Replacements in a nanobody bound to an Rrf2 family transcriptional regulator

The nanobody studied here covered a patch of its target, an Rrf2 family transcriptional regulator, in which greasy helix surface and a proline-bearing loop sat beside several acidic side chains. No assay was performed: the structures, and every effect on binding described below, came from a model's predictions. Residues were numbered sequentially along each chain as shown, not by an antibody scheme.

Target sequence: MKKISSRFSMAVHILSLIALSPSSSTSDVIAGSVQTNPVIIRRIIGQLKKAGLVGVRAGVGGTYLLKELDEITLLDLYKAVEVVEDDELFNFHDHPNPKCPVGANIESVFRTKMLQAQSAMEQELAQVTLDQLVSELTEKMAHK

Starting nanobody sequence: EVQLVESGGGLVQAGGSLRLSCVASGISISNRMYAWYRQPPGNERDWVATIGPRSTLYADSVKGRFTVSRDNAKNTLYLQMNSLEPEDTATYYCWDIRKQIWGQGTLVTVSS

Computed backbone of the complex, before any changes:
């Protein structure tokens, strides 16, 4: 069984940890919390850096946020780490038969529906800031 | 411009108490998350406590001895430190989680 990519959930975990525990921001410490390979953590941090969401201190100084928590959305994290070709989440199979009326038209009909679904998902992610998520996380940590 | 200014540090005997203040300016502390950190001499900053809108969290090393609170009218956060031990000696900082900014720190020295 193939696993769905967890880069997005790891990115959310990484930024939440940095926000709440700035002294816990090296790749090895972060990898311990996420329980994954430090190489994977460094790769995700690289994607977040390219997106302008984090900086990395020289030496062993760790990773830090470049924006305030209420300026970072879940959509920002999703787009930073989930590389989606041509901004389309869903692929369609190649080269259906153009001489078949179904084959000639199915991609256009289906793609319209899938782009609508993707847009709805992106709208929901854009409504959630890191500030909101970290605040809710803090409440849960206090109540066990 | 947002600033955090800690005060209330000083020299205290083991077993004593001290209350630190963190006065915020340029921003309201209401409904925001803040944390206290401490940096022992020659060491990195260690988390002490976090206060959110409706909740507080404490490091195991200070539970039952330290209490974090806020006074929204004075725009001030407090750290009440009781039963102080020499290992509590550090510079104490407040940290605005949303803004990702530190105060300048206030030194607490606990003598045996």
């Amino acid at each position: 069984m193939k696993k769905i990519s967890s880069r997005f959930s790891m990115a959310v975990h990484i930024l939440s940890l940095i926000a709440l525990s700035p002294s816990s921001s090296t790749s090895d410490v972060i990898a311990g919390s996420v329980q994954t390979n430090p190489v994977i953590i460094r790769r995700i941090i690289g994607q977040l850096k390219k997106a302008g969401l984090v900086g990395v201190r020289a030496g062993v100084g760790g990773t830090y946020l470049l924006k305030e928590l209420d300026e970072i959305t879940l959509l920002d994290l999703y787009k930073a780490v989930e590389v989606v070709e041509d901004d389309e989440l869903f692929n369609f199979h190649d080269h259906p038969n153009p001489k078949c009326p179904v084959g000639a038209n199915i991609e256009s009909v289906f793609r319209t529906k899938m782009l609508q679904a993707q847009s709805a998902m992106e709208q929901e992610l854009a409504q959630v800031t890191l500030d909101q998520l970290v605040s809710e996380l803090t409440e849960k940590m206090a109540h066990k | 411009e947002v600033q955090l200014v800690e005060s209330g540090g000083g020299l205290v005997q083991a077993g004593g108490s001290l209350r630190l203040s963190c006065v915020a300016s340029g921003i309201s502390i209401s409904n925001r998350m803040y944390a206290w950190y401490r940096q022992p001499p020659g060491n990195e900053r260690d988390w002490v406590a976090t206060i959110g809108p409706r909740s507080t969290l404490y490091a195991d090393s200070v539970k039952g001895r330290f209490t974090v609170s806020r006074d929204n009218a004075k725009n001030t956060l407090y750290l009440q430190m009781n039963s102080l031990e020499p290992e509590d000696t550090a510079t104490y900082y407040c940290w605005d989680i949303r803004k990702q900014i530190w105060g300048q720190g206030t030194l607490v020295t606990v003598s045996s």

On the target, the patch comprised the helical residues Ile18 to Leu20, the loop residues Ser21 and Pro22, the segment from Leu65 to Asp70, and one face of the helices from Asp131 to Ala142. In the starting design, the nanobody's second CDR lay along target Glu139, Met141 and Ala142, with binder Met33 nearby against Val134 and Ser135. Its third CDR reached the acidic residues: binder Arg98 formed a salt bridge with target Asp131, and binder Lys99 formed one with target Glu68. Binder Tyr37, Trp95 and Trp102 gathered around target Pro22.

1. The first variant carried P53A, in CDR2. Pro53 of the binder had made only marginal contact with target Ser135 and Glu139. The predicted effect of the replacement was positive, and Ala53 was carried forward. In the new model, the backbone of Ala53 formed a hydrogen bond to Glu139. A likely reason is that alanine lacks the ring that restricts proline's backbone and its hydrogen bonding.

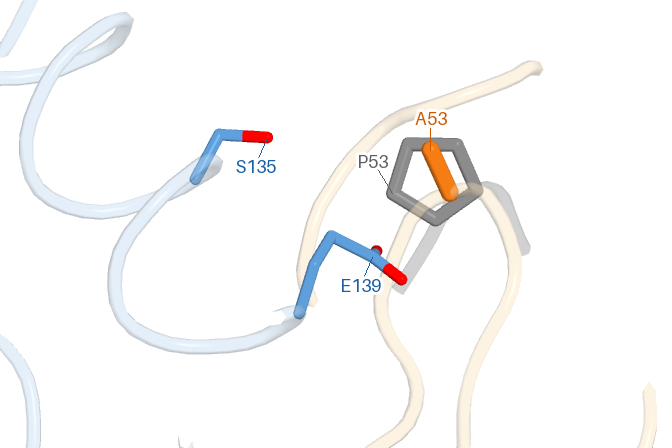
Close-up of P53A with target Ser135 and Glu139; the old side chain is gray, the new one orange and the target's residues blue. The close-ups each come from a single predicted structure, whose polar contacts are dashed; the text goes by what most predictions agree on, which may be fewer bonds.

2. The next variant combined L57M in CDR2 with I97V in CDR3. Leu57 had lain against target Met141 and Ala142, and Ile97 against target Leu20. By the model, the pair was less likely to bind than the best design so far, and neither replacement was kept. Met57 held the same two neighbors, while Val97 made only slight contact with Ala19, Leu20 and Leu69; binder Met33 also gained contact with target Thr138. The shorter valine may have covered less of the greasy surface, but the two replacements were not separated.

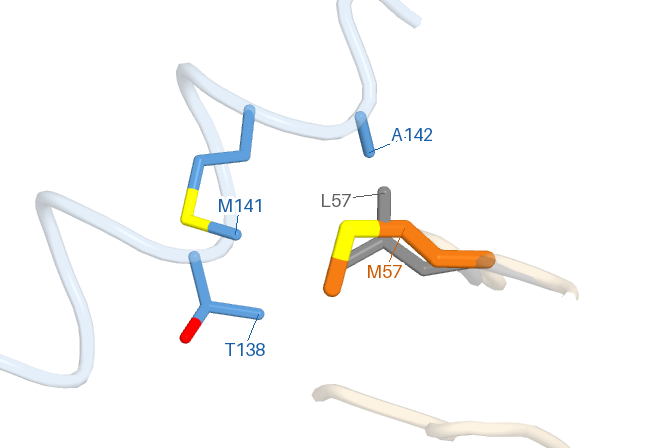
Close-up of L57M with target Thr138, Met141 and Ala142.

3. R98M addressed the center of CDR3. Arg98 had shared a backbone-to-backbone hydrogen bond with target Leu69, rested against Asp70 and Asp131, and formed a salt bridge with Asp131. Computed binding went down by a large margin, and Arg98 was retained. Met98 kept the link to Leu69 and some contact with Asp131, but the salt bridge was gone. Two hydrogen bonds elsewhere also disappeared, from the backbone of Ala53 to Glu139 and from the side chain of Gln100 to the backbone of Ala19. The probable cause is that methionine, being uncharged and nonpolar, had little to offer an acidic site.

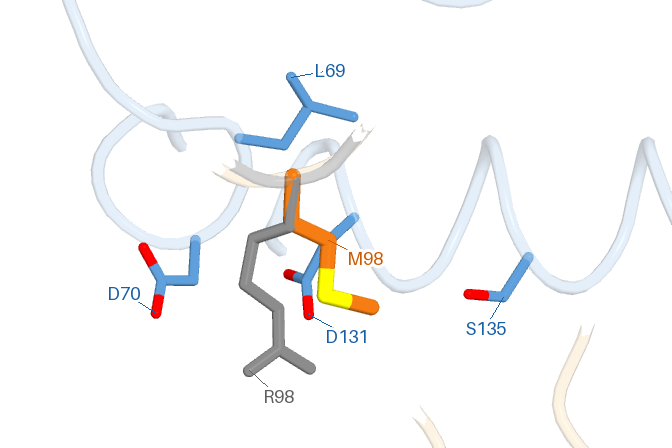
Close-up of R98M with target Leu69, Asp70, Asp131 and Ser135.

4. A53P/R54S returned proline to position 53 and shortened the neighboring side chain. Ala53 had bonded to target Glu139 through its backbone; Arg54 had done the same, with its side chain also resting against Glu139. The double variant ranked lower than the best design so far, which stayed unchanged. Pro53 was left with slight contact to Ser135 and Glu139 and no hydrogen bond. Ser54 kept its backbone bond and added one from its side chain, also to Glu139. The missing bond at position 53 may explain the drop, although this variant alone could not assign it.

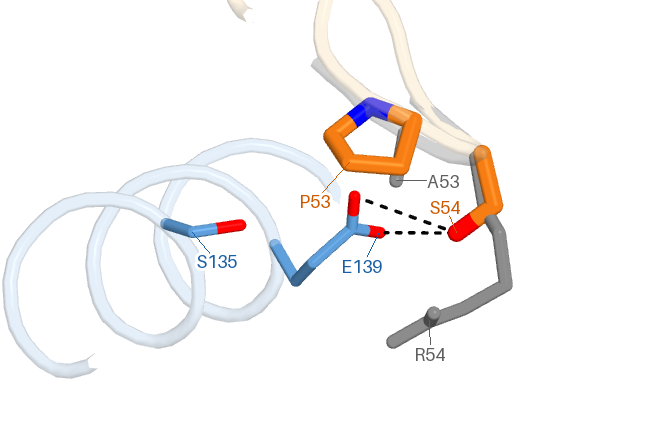
Close-up of A53P and R54S with target Ser135 and Glu139.

5. W95L replaced a large aromatic residue of CDR3 that had lain against target Pro22. The predicted effect was strongly negative, and Trp95 was kept. The model no longer placed the variant on the target with any confidence, so no new contacts could be read. Presumably leucine, smaller and not aromatic, was a poor substitute for the broad face that tryptophan had offered the proline.

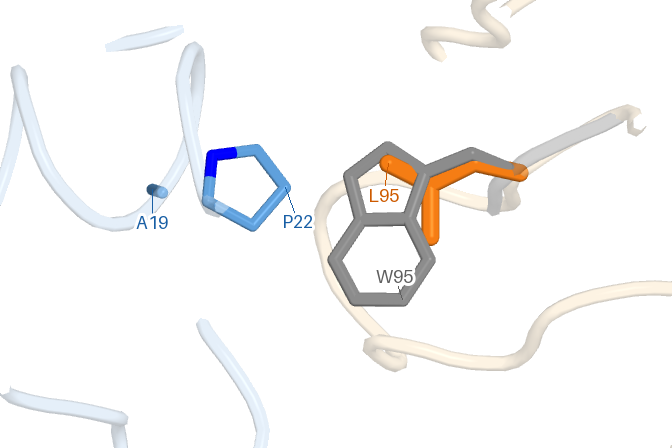
Close-up of W95L, laid onto the earlier design's pose, with target Ala19 and Pro22.

6. R54S was then tested alone. As before, Arg54 had bonded to target Glu139 through its backbone and rested its side chain there. Computed binding was essentially unchanged, and the best design so far kept its arginine. Ser54 held the backbone bond and added a side-chain hydrogen bond to Glu139, which may have offset the lost arginine contact. The result also made A53P the likelier source of the loss in the earlier double variant.

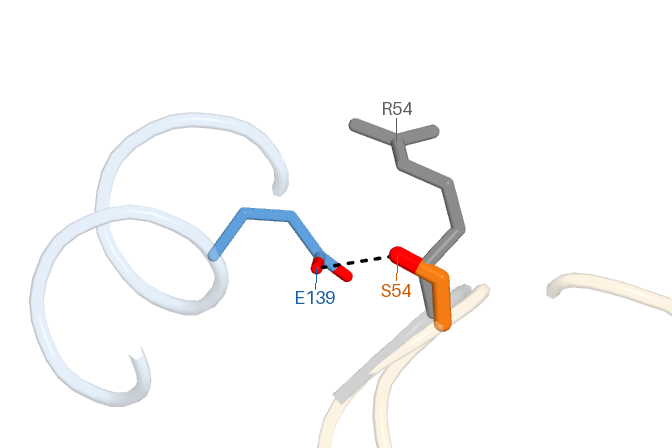
Close-up of R54S with target Glu139.

7. R98T returned to the center of CDR3, where Arg98 had its backbone link to target Leu69, its contacts with Asp70 and Asp131, and its salt bridge with Asp131. The variant was more likely to bind, by the model, and Thr98 became part of the best design so far. The backbone link and both aspartate contacts remained, with a hydrogen bond to Asp131 in place of the salt bridge. It appears that a small polar side chain could satisfy this site without a full charge, which the nonpolar methionine had not done.

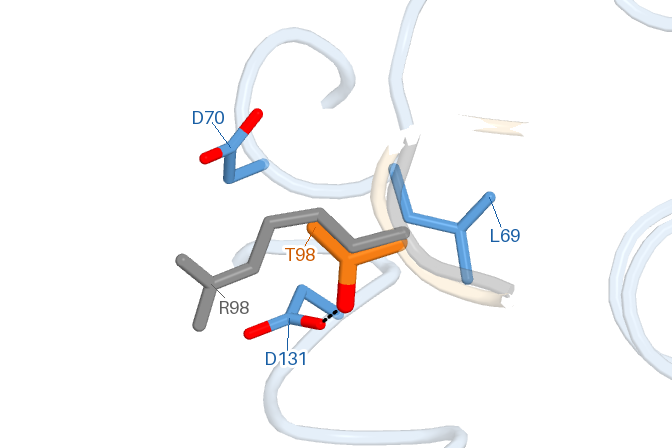
Close-up of R98T with target Leu69, Asp70 and Asp131.

8. R54E reversed the charge at position 54, where the arginine had touched target Glu139 with both backbone and side chain. It ranked level with the best design so far and was not adopted. Glu54 kept the backbone hydrogen bond but not the side-chain contact, and binder Ser55 also drew away from Glu139. Binder Lys99, meanwhile, gained a salt bridge with target Asp70. A glutamate facing a glutamate might have been expected to cost something; the surviving backbone bond and the new salt bridge may have compensated.

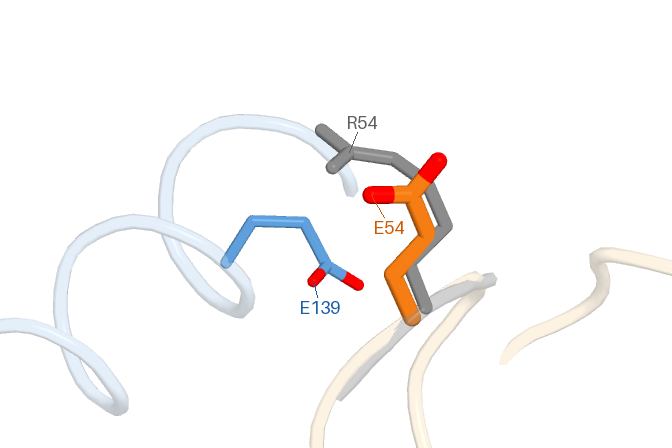
Close-up of R54E with target Glu139.

9. R32K/Q100R paired a conservative change in CDR1 with a new charge in CDR3. Arg32 had made no steady contact with the target, whereas the side chain of Gln100 had bonded to the backbone of Ala19 and lain against Leu65 and Leu69. The pair ranked higher, and both replacements were carried forward. Lys32 still had no steady contact. The side chain of Arg100 bonded to the backbone of target Ile18, Ala19 and Ser21, and rested on Ala19 and Leu69. Binder Trp95 now also reached Leu20 and Ser21, and Lys99 formed a salt bridge with Asp70, while a backbone bond from binder Arg45 to Ser23 was lost. The longer, charged arginine probably helped through its added hydrogen bonds, though the contribution of R32K was not isolated.

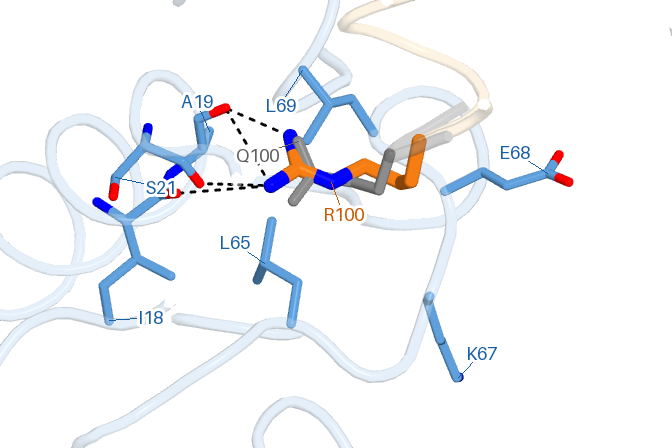
Close-up of Q100R with target Ile18, Ala19, Ser21, Leu65, Lys67, Glu68 and Leu69.

10. T56V exchanged a polar CDR2 residue for a nonpolar one of similar size. Thr56 had only grazed target Ala142. No real change in binding was predicted, and threonine stayed. Val56 touched Ala142 just as lightly, and binder Ser55 lost its packing against Glu139. A position so far from close contact probably had little influence on the interface.

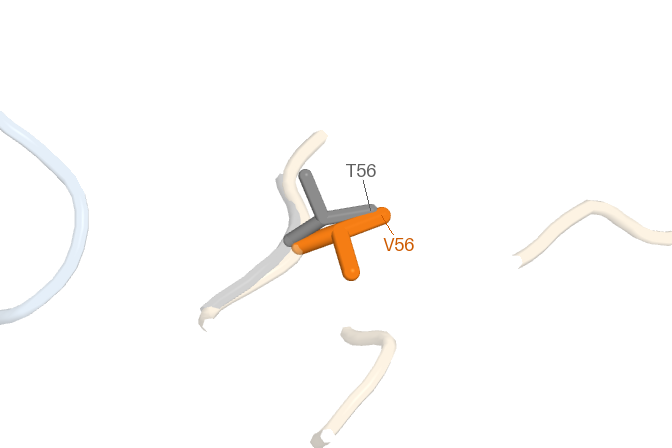
Close-up of T56V, where no target residue is close enough to be drawn.

11. L57F placed an aromatic ring where Leu57 had lain against target Met141 and Ala142. This variant was less likely to bind, according to the model, and Leu57 was retained. Phe57 sat against Thr138 and Met141 instead, giving up Ala142, and the side chain of binder Arg54 no longer rested on Glu139. The bulkier ring may simply have fitted this part of the helix less well than leucine.

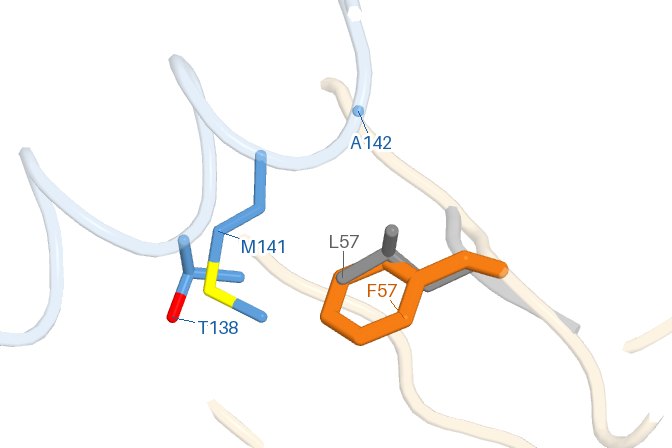
Close-up of L57F with target Thr138, Met141 and Ala142.

12. A53H introduced a larger, polar side chain at position 53, where Ala53 had bonded to target Glu139 through its backbone. Computed binding neither rose nor fell appreciably, and alanine was kept. His53 preserved the backbone bond, although binder Arg54 lost its side-chain contact with Glu139. This suggests that the backbone bond mattered more here than the side chain.

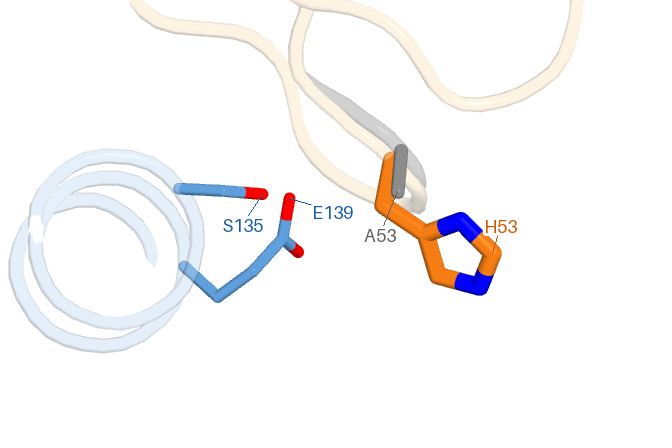
Close-up of A53H with target Ser135 and Glu139.

13. T98R restored the arginine of the starting design, now beside Arg100. Thr98 had held the backbone link to target Leu69, touched Asp70 and Asp131, and formed a hydrogen bond to Asp131. The variant ranked far lower, and Thr98 remained. No trustworthy placement on the target was obtained, so the contacts could not explain the result. One possibility is repulsion within the binder, since Arg98, Lys99 and Arg100 would have put three positive charges in a row.

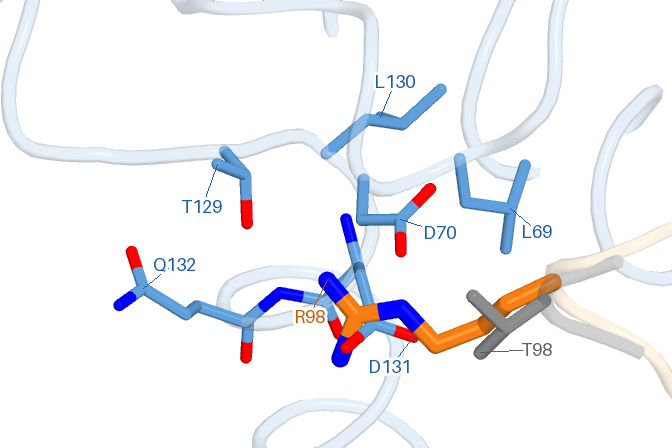
Close-up of T98R, laid onto the earlier design's pose, with target Leu69, Asp70, Thr129, Leu130, Asp131 and Gln132.

14. R100G removed the side chain that had bonded to the backbone of target Ile18, Ala19 and Ser21 and had rested on Ala19 and Leu69. Computed binding went down sharply, and Arg100 was kept. Gly100 made no steady contact with the target, and binder Trp95 lost its hold on Leu20 and Ser21, too. The likely reason is direct: glycine has no side chain with which to replace those interactions.

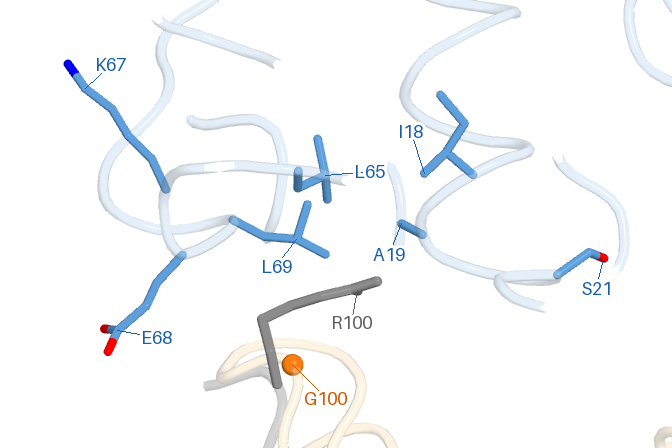
Close-up of R100G with target Ile18, Ala19, Ser21, Leu65, Lys67, Glu68 and Leu69.

15. T98D/R100K altered two CDR3 positions together. Thr98 had its backbone link to target Leu69 and its polar contact with Asp131; Arg100 had its hydrogen bonds to the backbone of Ile18, Ala19 and Ser21. The predicted effect was strongly negative, and neither replacement was kept. Neither residue could be placed with confidence. An aspartate near target Asp70 and Asp131 would be expected to suffer repulsion between like charges, but the share due to R100K remained unknown.

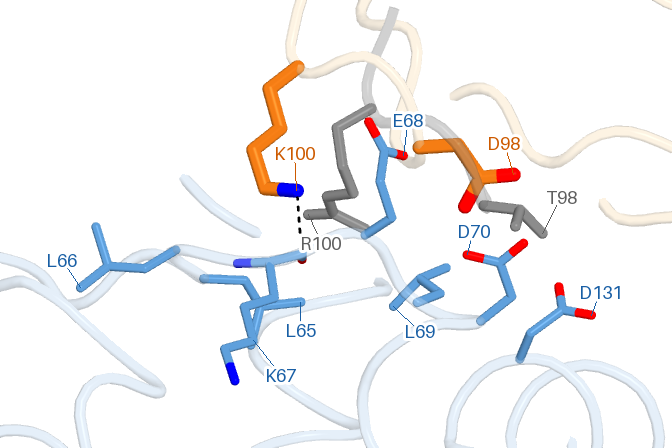
Close-up of T98D and R100K with target Leu65, Leu66, Lys67, Glu68, Leu69, Asp70 and Asp131.

16. L57P/I97L changed CDR2 and CDR3 at once. Leu57 had lain against target Met141 and Ala142, while Ile97 had only brushed Ala19, Leu20 and Leu69. The double variant was much less likely to bind, by the model, and the best design so far stood. Pro57 touched Thr138 and Ala142 but not Met141, and Leu97 made slight contact with Leu20 and Leu69. Binder Met33 and Thr50 gained contacts with Asp131 and Thr138, respectively, while Arg100 lost its contact with Leu69. Proline's rigidity may have disturbed the loop, but the pair was not separated.

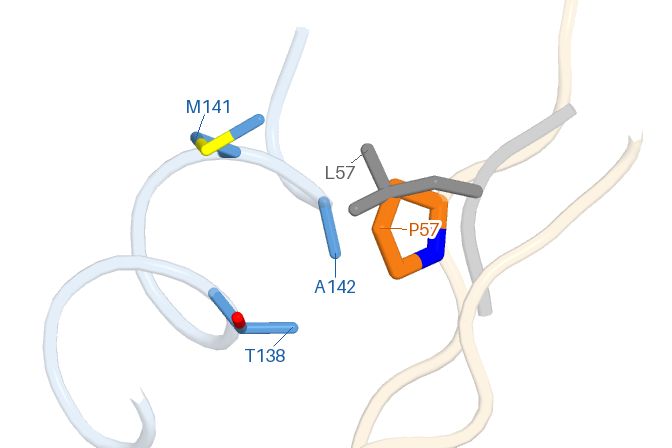
Close-up of L57P with target Thr138, Met141 and Ala142.

The overall best was therefore the design carrying R32K, P53A, R98T and Q100R, which ranked far above the starting nanobody and had a confidently modelled interface.

Final nanobody sequence: EVQLVESGGGLVQAGGSLRLSCVASGISISNKMYAWYRQPPGNERDWVATIGARSTLYADSVKGRFTVSRDNAKNTLYLQMNSLEPEDTATYYCWDITKRIWGQGTLVTVSS

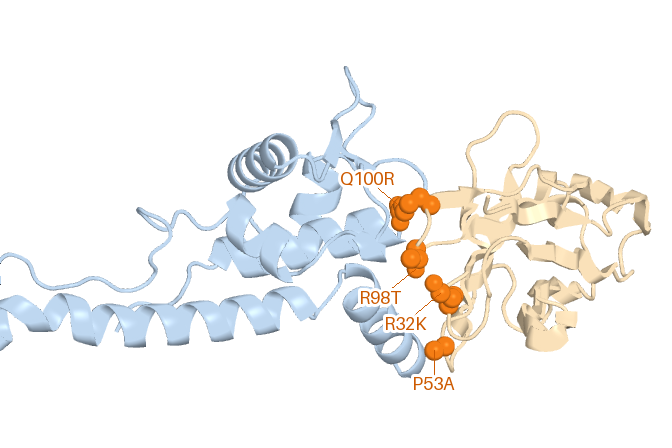
The whole final complex, with the target pale blue, the binder pale orange and the side chains that differ from the start shown as orange spheres.

Taken together, the predictions favored a binder that met this target with an aromatic anchor, a greasy contact and well-placed polar groups. At position 95, tryptophan was favored against the loop at Pro22, and leucine was a poor substitute. At position 57, leucine suited Met141 and Ala142; phenylalanine ranked lower, as did methionine and proline, though those two were tested only alongside changes at position 97, whose own role stayed unresolved.

Near Glu139, the backbone seemed to matter most. Position 53 accepted alanine or histidine, but proline was best avoided. Position 54 tolerated arginine, serine or glutamate, all of which kept the backbone bond.

Beside Asp70 and Asp131, position 98 favored a small polar residue such as threonine. Methionine was unfavorable, arginine became so once Arg100 was present, and aspartate was doubtful, having been tested only with R100K. Lys99, never varied, paired with Glu68 and Asp70 and was reasonably left alone. At position 100, the predictions favored a long side chain able to bond to the backbone of Ile18, Ala19 and Ser21. Arginine did this and glycine could not, while lysine was not tested by itself.